# A minibinder for a helix-hairpin-helix protein

The surface this binder covered consisted of a helix, a nearby loop and the beginning of another helix, with small alanines and glycines set among charged side chains. It belonged to a helix-hairpin-helix DNA-binding motif class 1 domain-containing protein from Bacillaceae.

Target sequence: MVDVKGAVAKPGVYEVAADARVRDVIALAGGLTDEADETKINLAAKVRDEMMIYVPAKDEAAPASDAVGKSPSDGARDGPQVAVNTATEEELMQLPGIGPAKAKAIIAYREEHGPFQRVEDLLNVTGIGEKTLEKLKPYLLVP

Starting binder, 63 residues: SPYYYDDELVDRIMDEFFQSPEYREWLRELREGKFGGNRRAAARKYYRLLKDYVEKQAAARRQ

Backbone model:
């Protein structure tokens, strides 16, 4: 089962063959709309079970990767949780001590160096010291 | 670790970066398509400019 969202004709969950590609699933979803930014997705990629395919619109300030596989969290936790490797600038700004400059720095760092592997890797980001990190820890999902 | 422990000073410097010529030029380059849609290249340059700006400004204020 593959979930298709964004700029497609019929968003929804589709059953696909084990060797299906992203383009096959988009075809099942009725194809891309005129607003879709085809350059932001990898149509040749193989799909996996439980995969989410997000098709961004043109001019959308976009998520970084091709086909974004988002695992639904099946754990509920106290307080809001921000997934550091997929969060938008606006979602990052919900964190204590994170304004626009730090949010952009987090995003730029992960674009340059790849996804954060451990919460302590955030210390590598300009503007995030140990005091700020301790405030962030209860609200972060890493990876 | 990092060379600065004063989060409030660094926060002010990072906010000032948005008014810097370095940021304005990066933003102009982005709008003119000089990165060719290569978001990784744009992000890499942004981060290097920010880091250099913070280091320079923090060093200037240590005295």
């Amino acid at each position: 089962m593959v979930d298709v969202k964004g700029a497609v004709a019929k968003p929804g969950v589709y059953e696909v063959a084990a060797d299906a590609r992203v383009r096959d699933v988009i075809a099942l979803a009725g194809g891309l709309t005129d607003e879709a930014d085809e350059t932001k997705i990898n149509l040749a990629a193989k799909v996996r079970d439980e995969m989410m395919i997000y098709v961004p619109a043109k001019d959308e300030a976009a998520p970084a990767s091709d086909a974004v596989g988002k695992s639904p969290s099946d754990g509920a936790r106290d307080g809001p949780q921000v997934a550091v490797n997929t969060a938008t600038e606006e979602e990052l700004m919900q964190l204590p001590g994170i304004g626009p400059a730090k949010a952009k720095a987090i995003i730029a760092y992960r674009e340059e160096h790849g996804p954060f592997q451990r919460v302590e890797d955030l210390l590598n980001v300009t503007g995030i010291g140990e005091k700020t990190l301790e405030k962030l820890k209860p609200y972060l999902l890493v990876p | 670790s990092p060379y600065y422990y004063d989060d409030e000073l660094v926060d002010r410097i990072m906010d000032e970066f948005f008014q810097s010529p370095e940021y304005r030029e990066w933003l102009r380059e982005l709008r003119e398509g000089k990165f060719g849609g290569n978001r990784r290249a744009a992000a890499r340059k942004y981060y290097r400019l920010l880091k250099d700006y913070v280091e320079k400004q923090a060093a200037a204020r240590r005295q």

The binder's first and third helices lay against the target helix running from P100 to E112 and the loop around T126. All structures and binding effects here were model predictions, and experiments might show something different. Each variant was made from the working design, the best one so far, and compared with it.

## The rim of the interface

We began with Y46->E, in the binder's third helix, where the tyrosine rested against the target's K104. The variant came out behind in the prediction, and the model could not place it reliably. Glutamate might have paired with lysine, but a ring lying along the lysine's hydrocarbon stem was probably worth more.

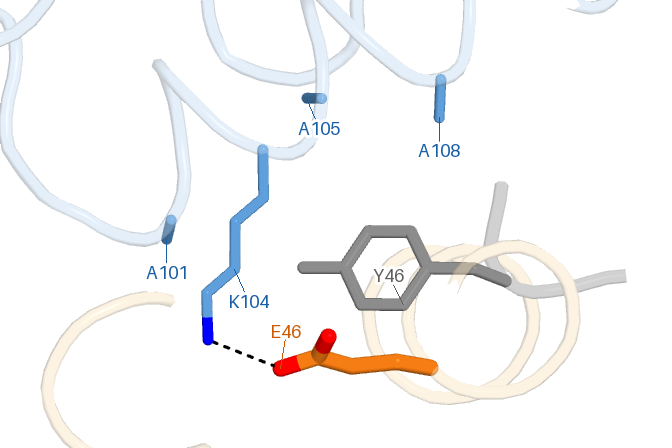
Y46->E near the target's K104 and A108, with the old side chain gray, the new one orange and target residues blue. The close-ups each come from a single predicted structure, whose polar contacts are dashed; the text goes by what most predictions agree on, which may be fewer bonds.

D7->A changed an aspartate in the binder's first helix that only grazed the target's G129, K131 and T132. The calculation disfavored it and left the binding position uncertain. Those residues sat at the start of a helix, where exposed backbone NH groups tend to welcome a negative charge, which alanine could not supply.

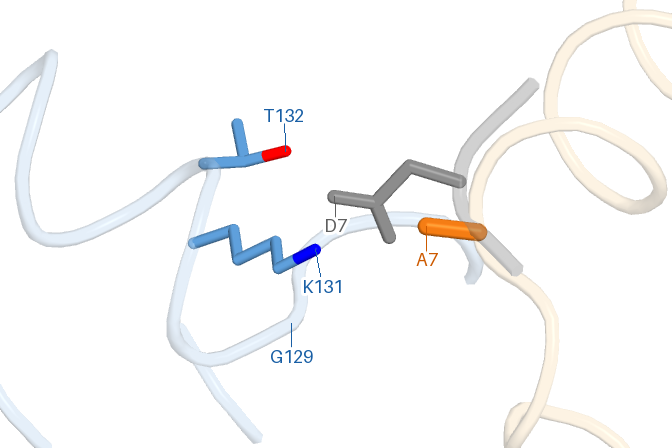
D7->A beside the target's G129, K131 and T132.

Back in the third helix, R40->Y replaced an arginine hydrogen-bonded to the backbone of the target's E111. This variant fell behind in the prediction, with no dependable arrangement of the chains. Perhaps a neutral ring suited that acidic corner less than a flexible, positive side chain.

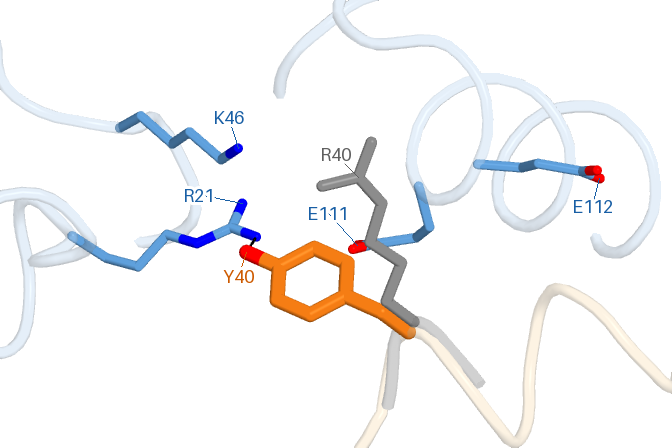
R40->Y near the target's E111 and E112.

F18->W enlarged a first-helix ring that sat on the target's P100, A101 and K104. It was disfavored by the calculation, and no clear binding mode emerged. The shallow patch may have been a poor fit for tryptophan's double ring.

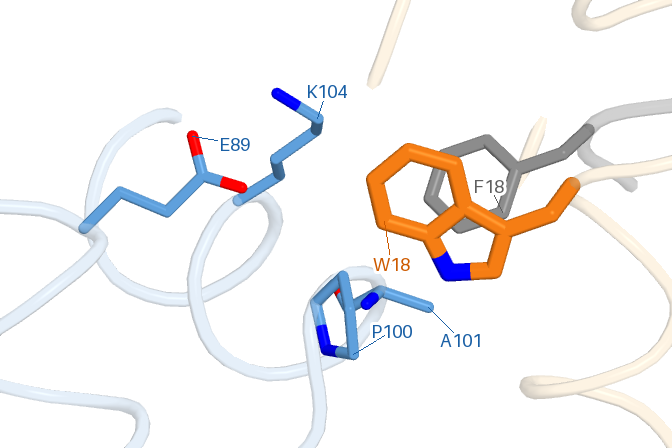
F18->W against the target's P100, A101 and K104.

R39->G removed a third-helix side chain that hydrogen-bonded to the backbone of the target's P63, outside the main site. The prediction put it behind, without a trustworthy complex. Losing that bond could have mattered, as could glycine's tendency to loosen a helix.

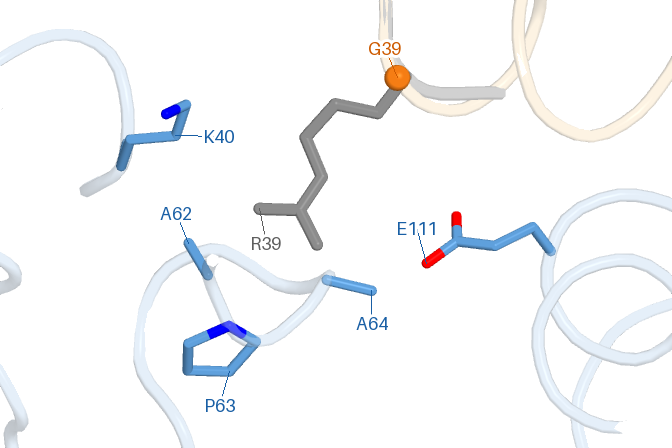
R39->G, overlaid on the earlier pose, near the target's P63 and E111.

D7->R reversed the charge of the aspartate at the fringe of the target's G129, K131 and T132. The calculation disfavored the variant and could not settle where it sat. Like alanine, arginine gave up the acid, and it may also have been repelled by the target's K131.

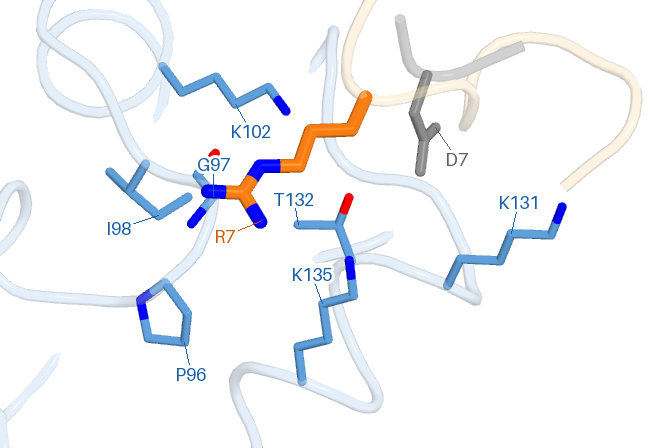
D7->R, overlaid on the earlier pose, near the target's K102, K131 and T132.

R40->E made the opposite reversal, at the arginine bonded to the target's E111 backbone. It came out behind in the prediction, its placement doubtful. Glutamate could not donate that hydrogen bond, and it probably clashed in charge with the target's E111 and E112.

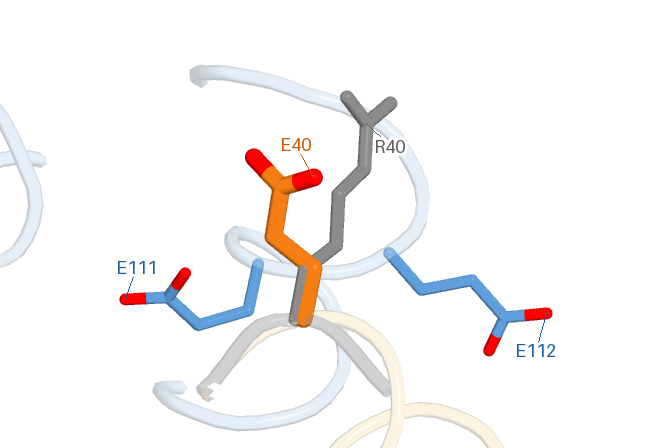
R40->E, overlaid on the earlier pose, beside the target's E111 and E112.

One turn along, R44->Y replaced an arginine lying against the target's E112. It was disfavored, and the calculation offered no reliable geometry. Here too, the acidic end of the target helix may have preferred a positive neighbor. The starting sequence remained the working design.

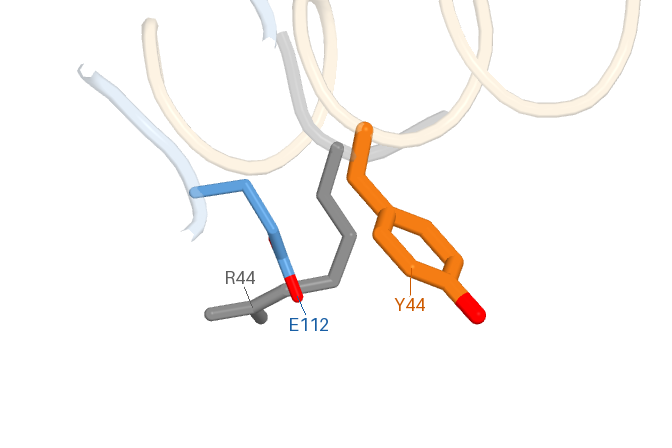
R44->Y next to the target's E112.

## The loop and the center of the site

D7->E and D11->S came together in the first helix. The binder's D7 had skimmed the target's G129, K131 and T132, while D11 formed a salt bridge with the target's K102. The pair came out far ahead in the prediction and became the working design.

The new E7 hydrogen-bonded to the target backbone from G129 through T132 and to the T132 side chain, and it nestled against G129 and K131. The binder's S11 held the target's K102 through a hydrogen bond. One extra methylene plausibly let the acid reach in and cap the target helix, although neither mutation was tested alone, so the credit belonged to the pair.

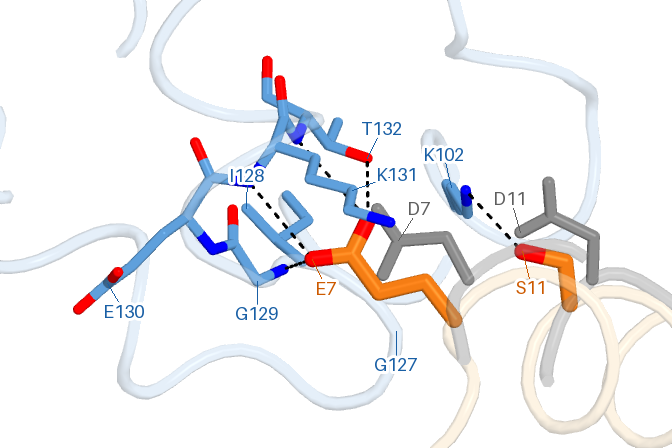
D7->E and D11->S with the target's K102 and the stretch from G127 to T132.

M14->G and Y47->W altered the center. The methionine lay across the target's A101, K102 and T126. The tyrosine touched the target's A105, A108, Y109 and T126 and made hydrogen bonds to the loop. The calculation strongly disfavored the combination and found no convincing placement. Glycine may have left a hollow, and tryptophan lacked tyrosine's hydroxyl, but their effects could not be separated.

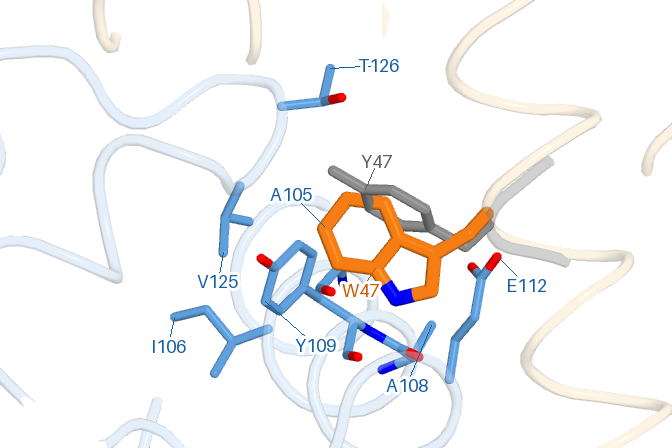
Y47->W, overlaid on the earlier pose, among the target's A105, A108, Y109 and T126.

F18->L exchanged the ring on the target's P100, A101 and K104 for a branched side chain. It came out ahead in the prediction and was carried forward. Leucine kept the same partners. Elsewhere, the binder's R39 gained contact with the target's E111, its E7 lost the backbone bond to K131, and its Y47 eased off A108 and T126. These shifts did not clearly explain the gain, but together with the tryptophan result it suggested that a compact hydrophobic group fitted best.

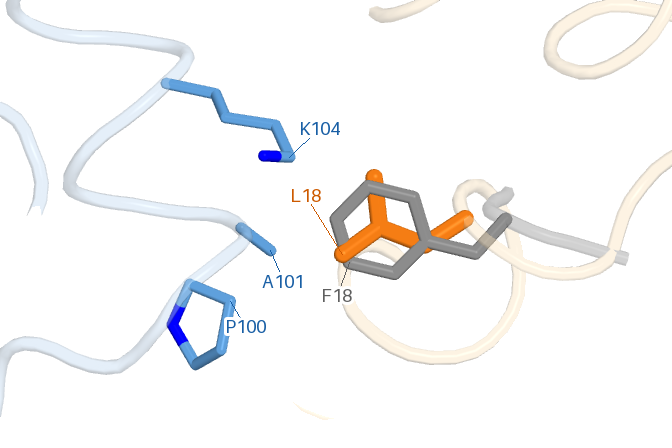
F18->L against the target's P100, A101 and K104.

D15->V and L50->A changed residues with only faint contacts: the aspartate with the target's A101, and the leucine with its A105 and T126. This variant landed far behind in the prediction, with no secure position on the target. Such light contacts hardly explained the loss. Valine is a poor helix former, and the leucine may have supported the binder's own core, so either could have contributed.

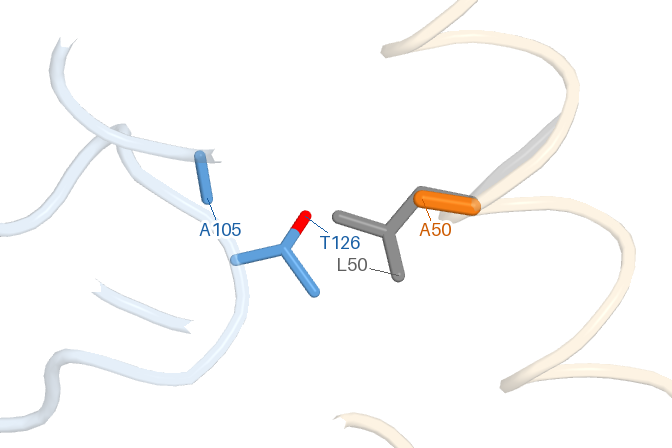
L50->A, overlaid on the earlier pose, near the target's A105 and T126.

S11->I replaced the serine hydrogen-bonded to the target's K102. It was strongly disfavored by the calculation. Isoleucine still touched the lysine but could not bond to it. Meanwhile, the binder's Y47 regained contact with the target's T126, and its R39 lost contact with E111. A bulky nonpolar group beside the lysine's charged tip was probably costly, since both aspartate and serine had offered it an oxygen.

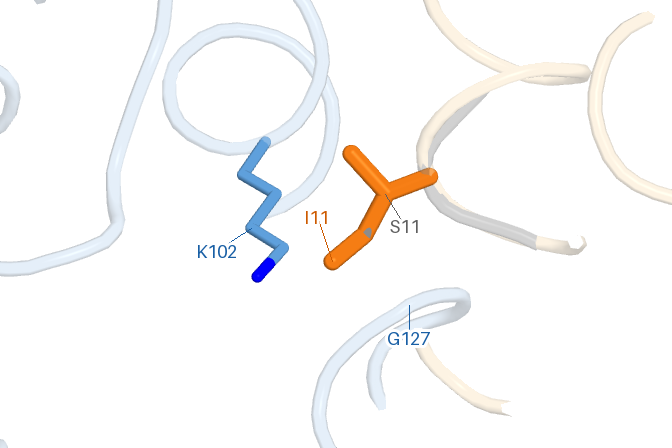
S11->I by the target's K102 and G127, with the old binder laid onto the new pose.

## Along the target helix and around T126

Y46->F removed the hydroxyl from a ring that now rested on the target's K104 and A108. The calculation favored it, and it joined the working design. Phenylalanine kept both contacts, and the binder's Y4 picked up one with the target's K131. Taken with the glutamate result, this suggested that the position called for nonpolar surface, with the hydroxyl perhaps costing more to shield from water than it returned.

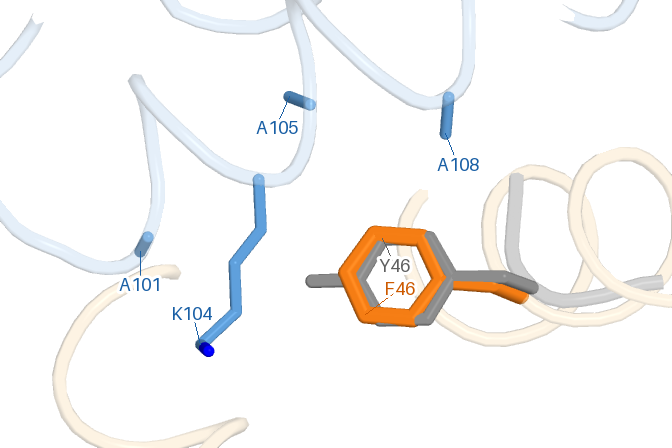
Y46->F over the target's A101, K104, A105 and A108.

M14->W and A43->G enlarged the side chain lying on the target's A101, K102 and T126 and removed the methyl tucked against its A108 and E111. The pair finished far behind in the prediction, and how it docked was unclear. Tryptophan may have crowded the center, or glycine may have weakened the third helix and its packing.

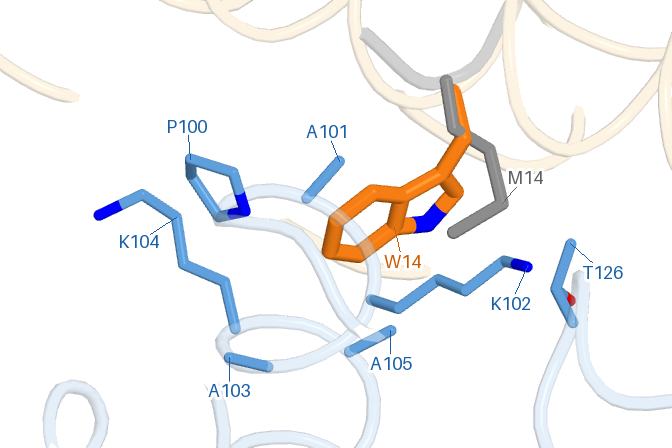
M14->W, overlaid on the earlier pose, among the target's A101, K102, A105 and T126.

K51->E reversed the charge of a third-helix lysine that just brushed the target's T126. The prediction placed it ahead, and the mutation was kept. Glutamate formed a hydrogen bond with T126, while the contact between the binder's Y4 and the target's K131 disappeared. Giving the threonine a hydrogen-bond acceptor was the likely benefit.

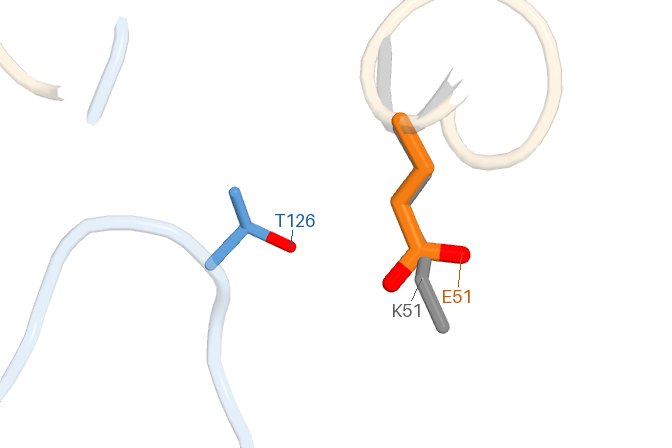
K51->E beside the target's T126, with the old binder laid onto the new pose.

R40->K shortened the basic residue that by now lay against the target's E112 and hydrogen-bonded to its backbone. The variant came out about level in the prediction, so arginine stayed. Lysine kept the contact without the bond, and the binder's E8 gained a salt bridge to the target's K131. Given the tyrosine and glutamate results, positive charge seemed more important here than that particular bond.

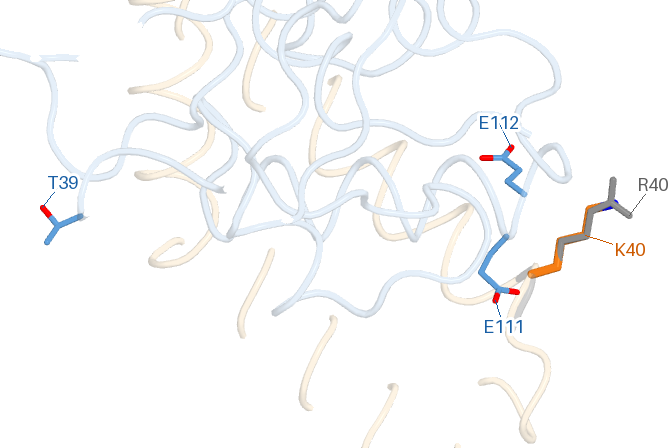
R40->K near the target's E111 and E112.

## The whole interface

The best design carried D7->E, D11->S, F18->L, Y46->F and K51->E. It came out far ahead of the start in the prediction, with a confidently modelled interface.

Final binder: SPYYYDEELVSRIMDEFLQSPEYREWLRELREGKFGGNRRAAARKFYRLLEDYVEKQAAARRQ

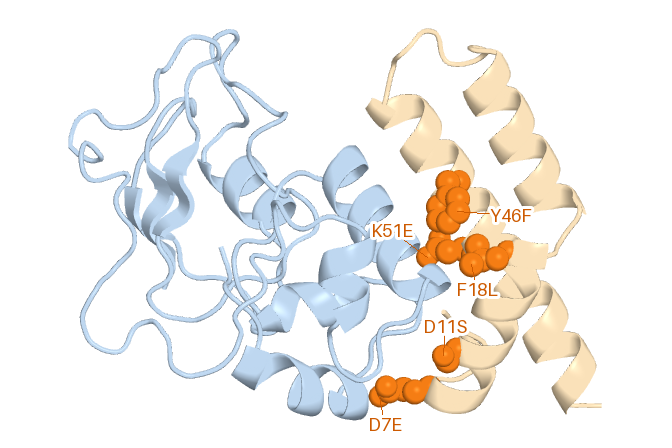
The final complex, with the target pale blue, the binder pale orange and the side chains that differ from the start as orange spheres.

The predictions favored a closely fitted nonpolar center. The binder's L18 covered the target's P100, A101 and K104, where leucine did better than phenylalanine and tryptophan did worse. Its F46 lay on the target's K104 and A108, where a plain ring was preferred, and its Y23 also touched K104. The binder's M14, A43 and Y47 completed this center, with Y47 also hydrogen-bonding to the target's T126. Those residues were only changed in pairs, so their individual requirements remained open.

Around the center, the predictions favored polar groups matched to their neighbors. These were glutamate at binder position 7 to cap the target's G129 to T132, accompanied by serine at 11, and glutamate at 51 for the target's T126. At the acidic end, facing the target's E111 and E112, they favored keeping arginine at binder positions 39 and 44, and either arginine or lysine at 40.

The calculations argued against losing the acid at binder position 7, putting a bulky hydrophobe at 11 or an acid at 46, and giving up positive charge at the acidic end. Every variant that put glycine into a binder helix was also disfavored, as was the paired change at 15 and 50, a reminder that residues with little target contact could still matter to predicted binding.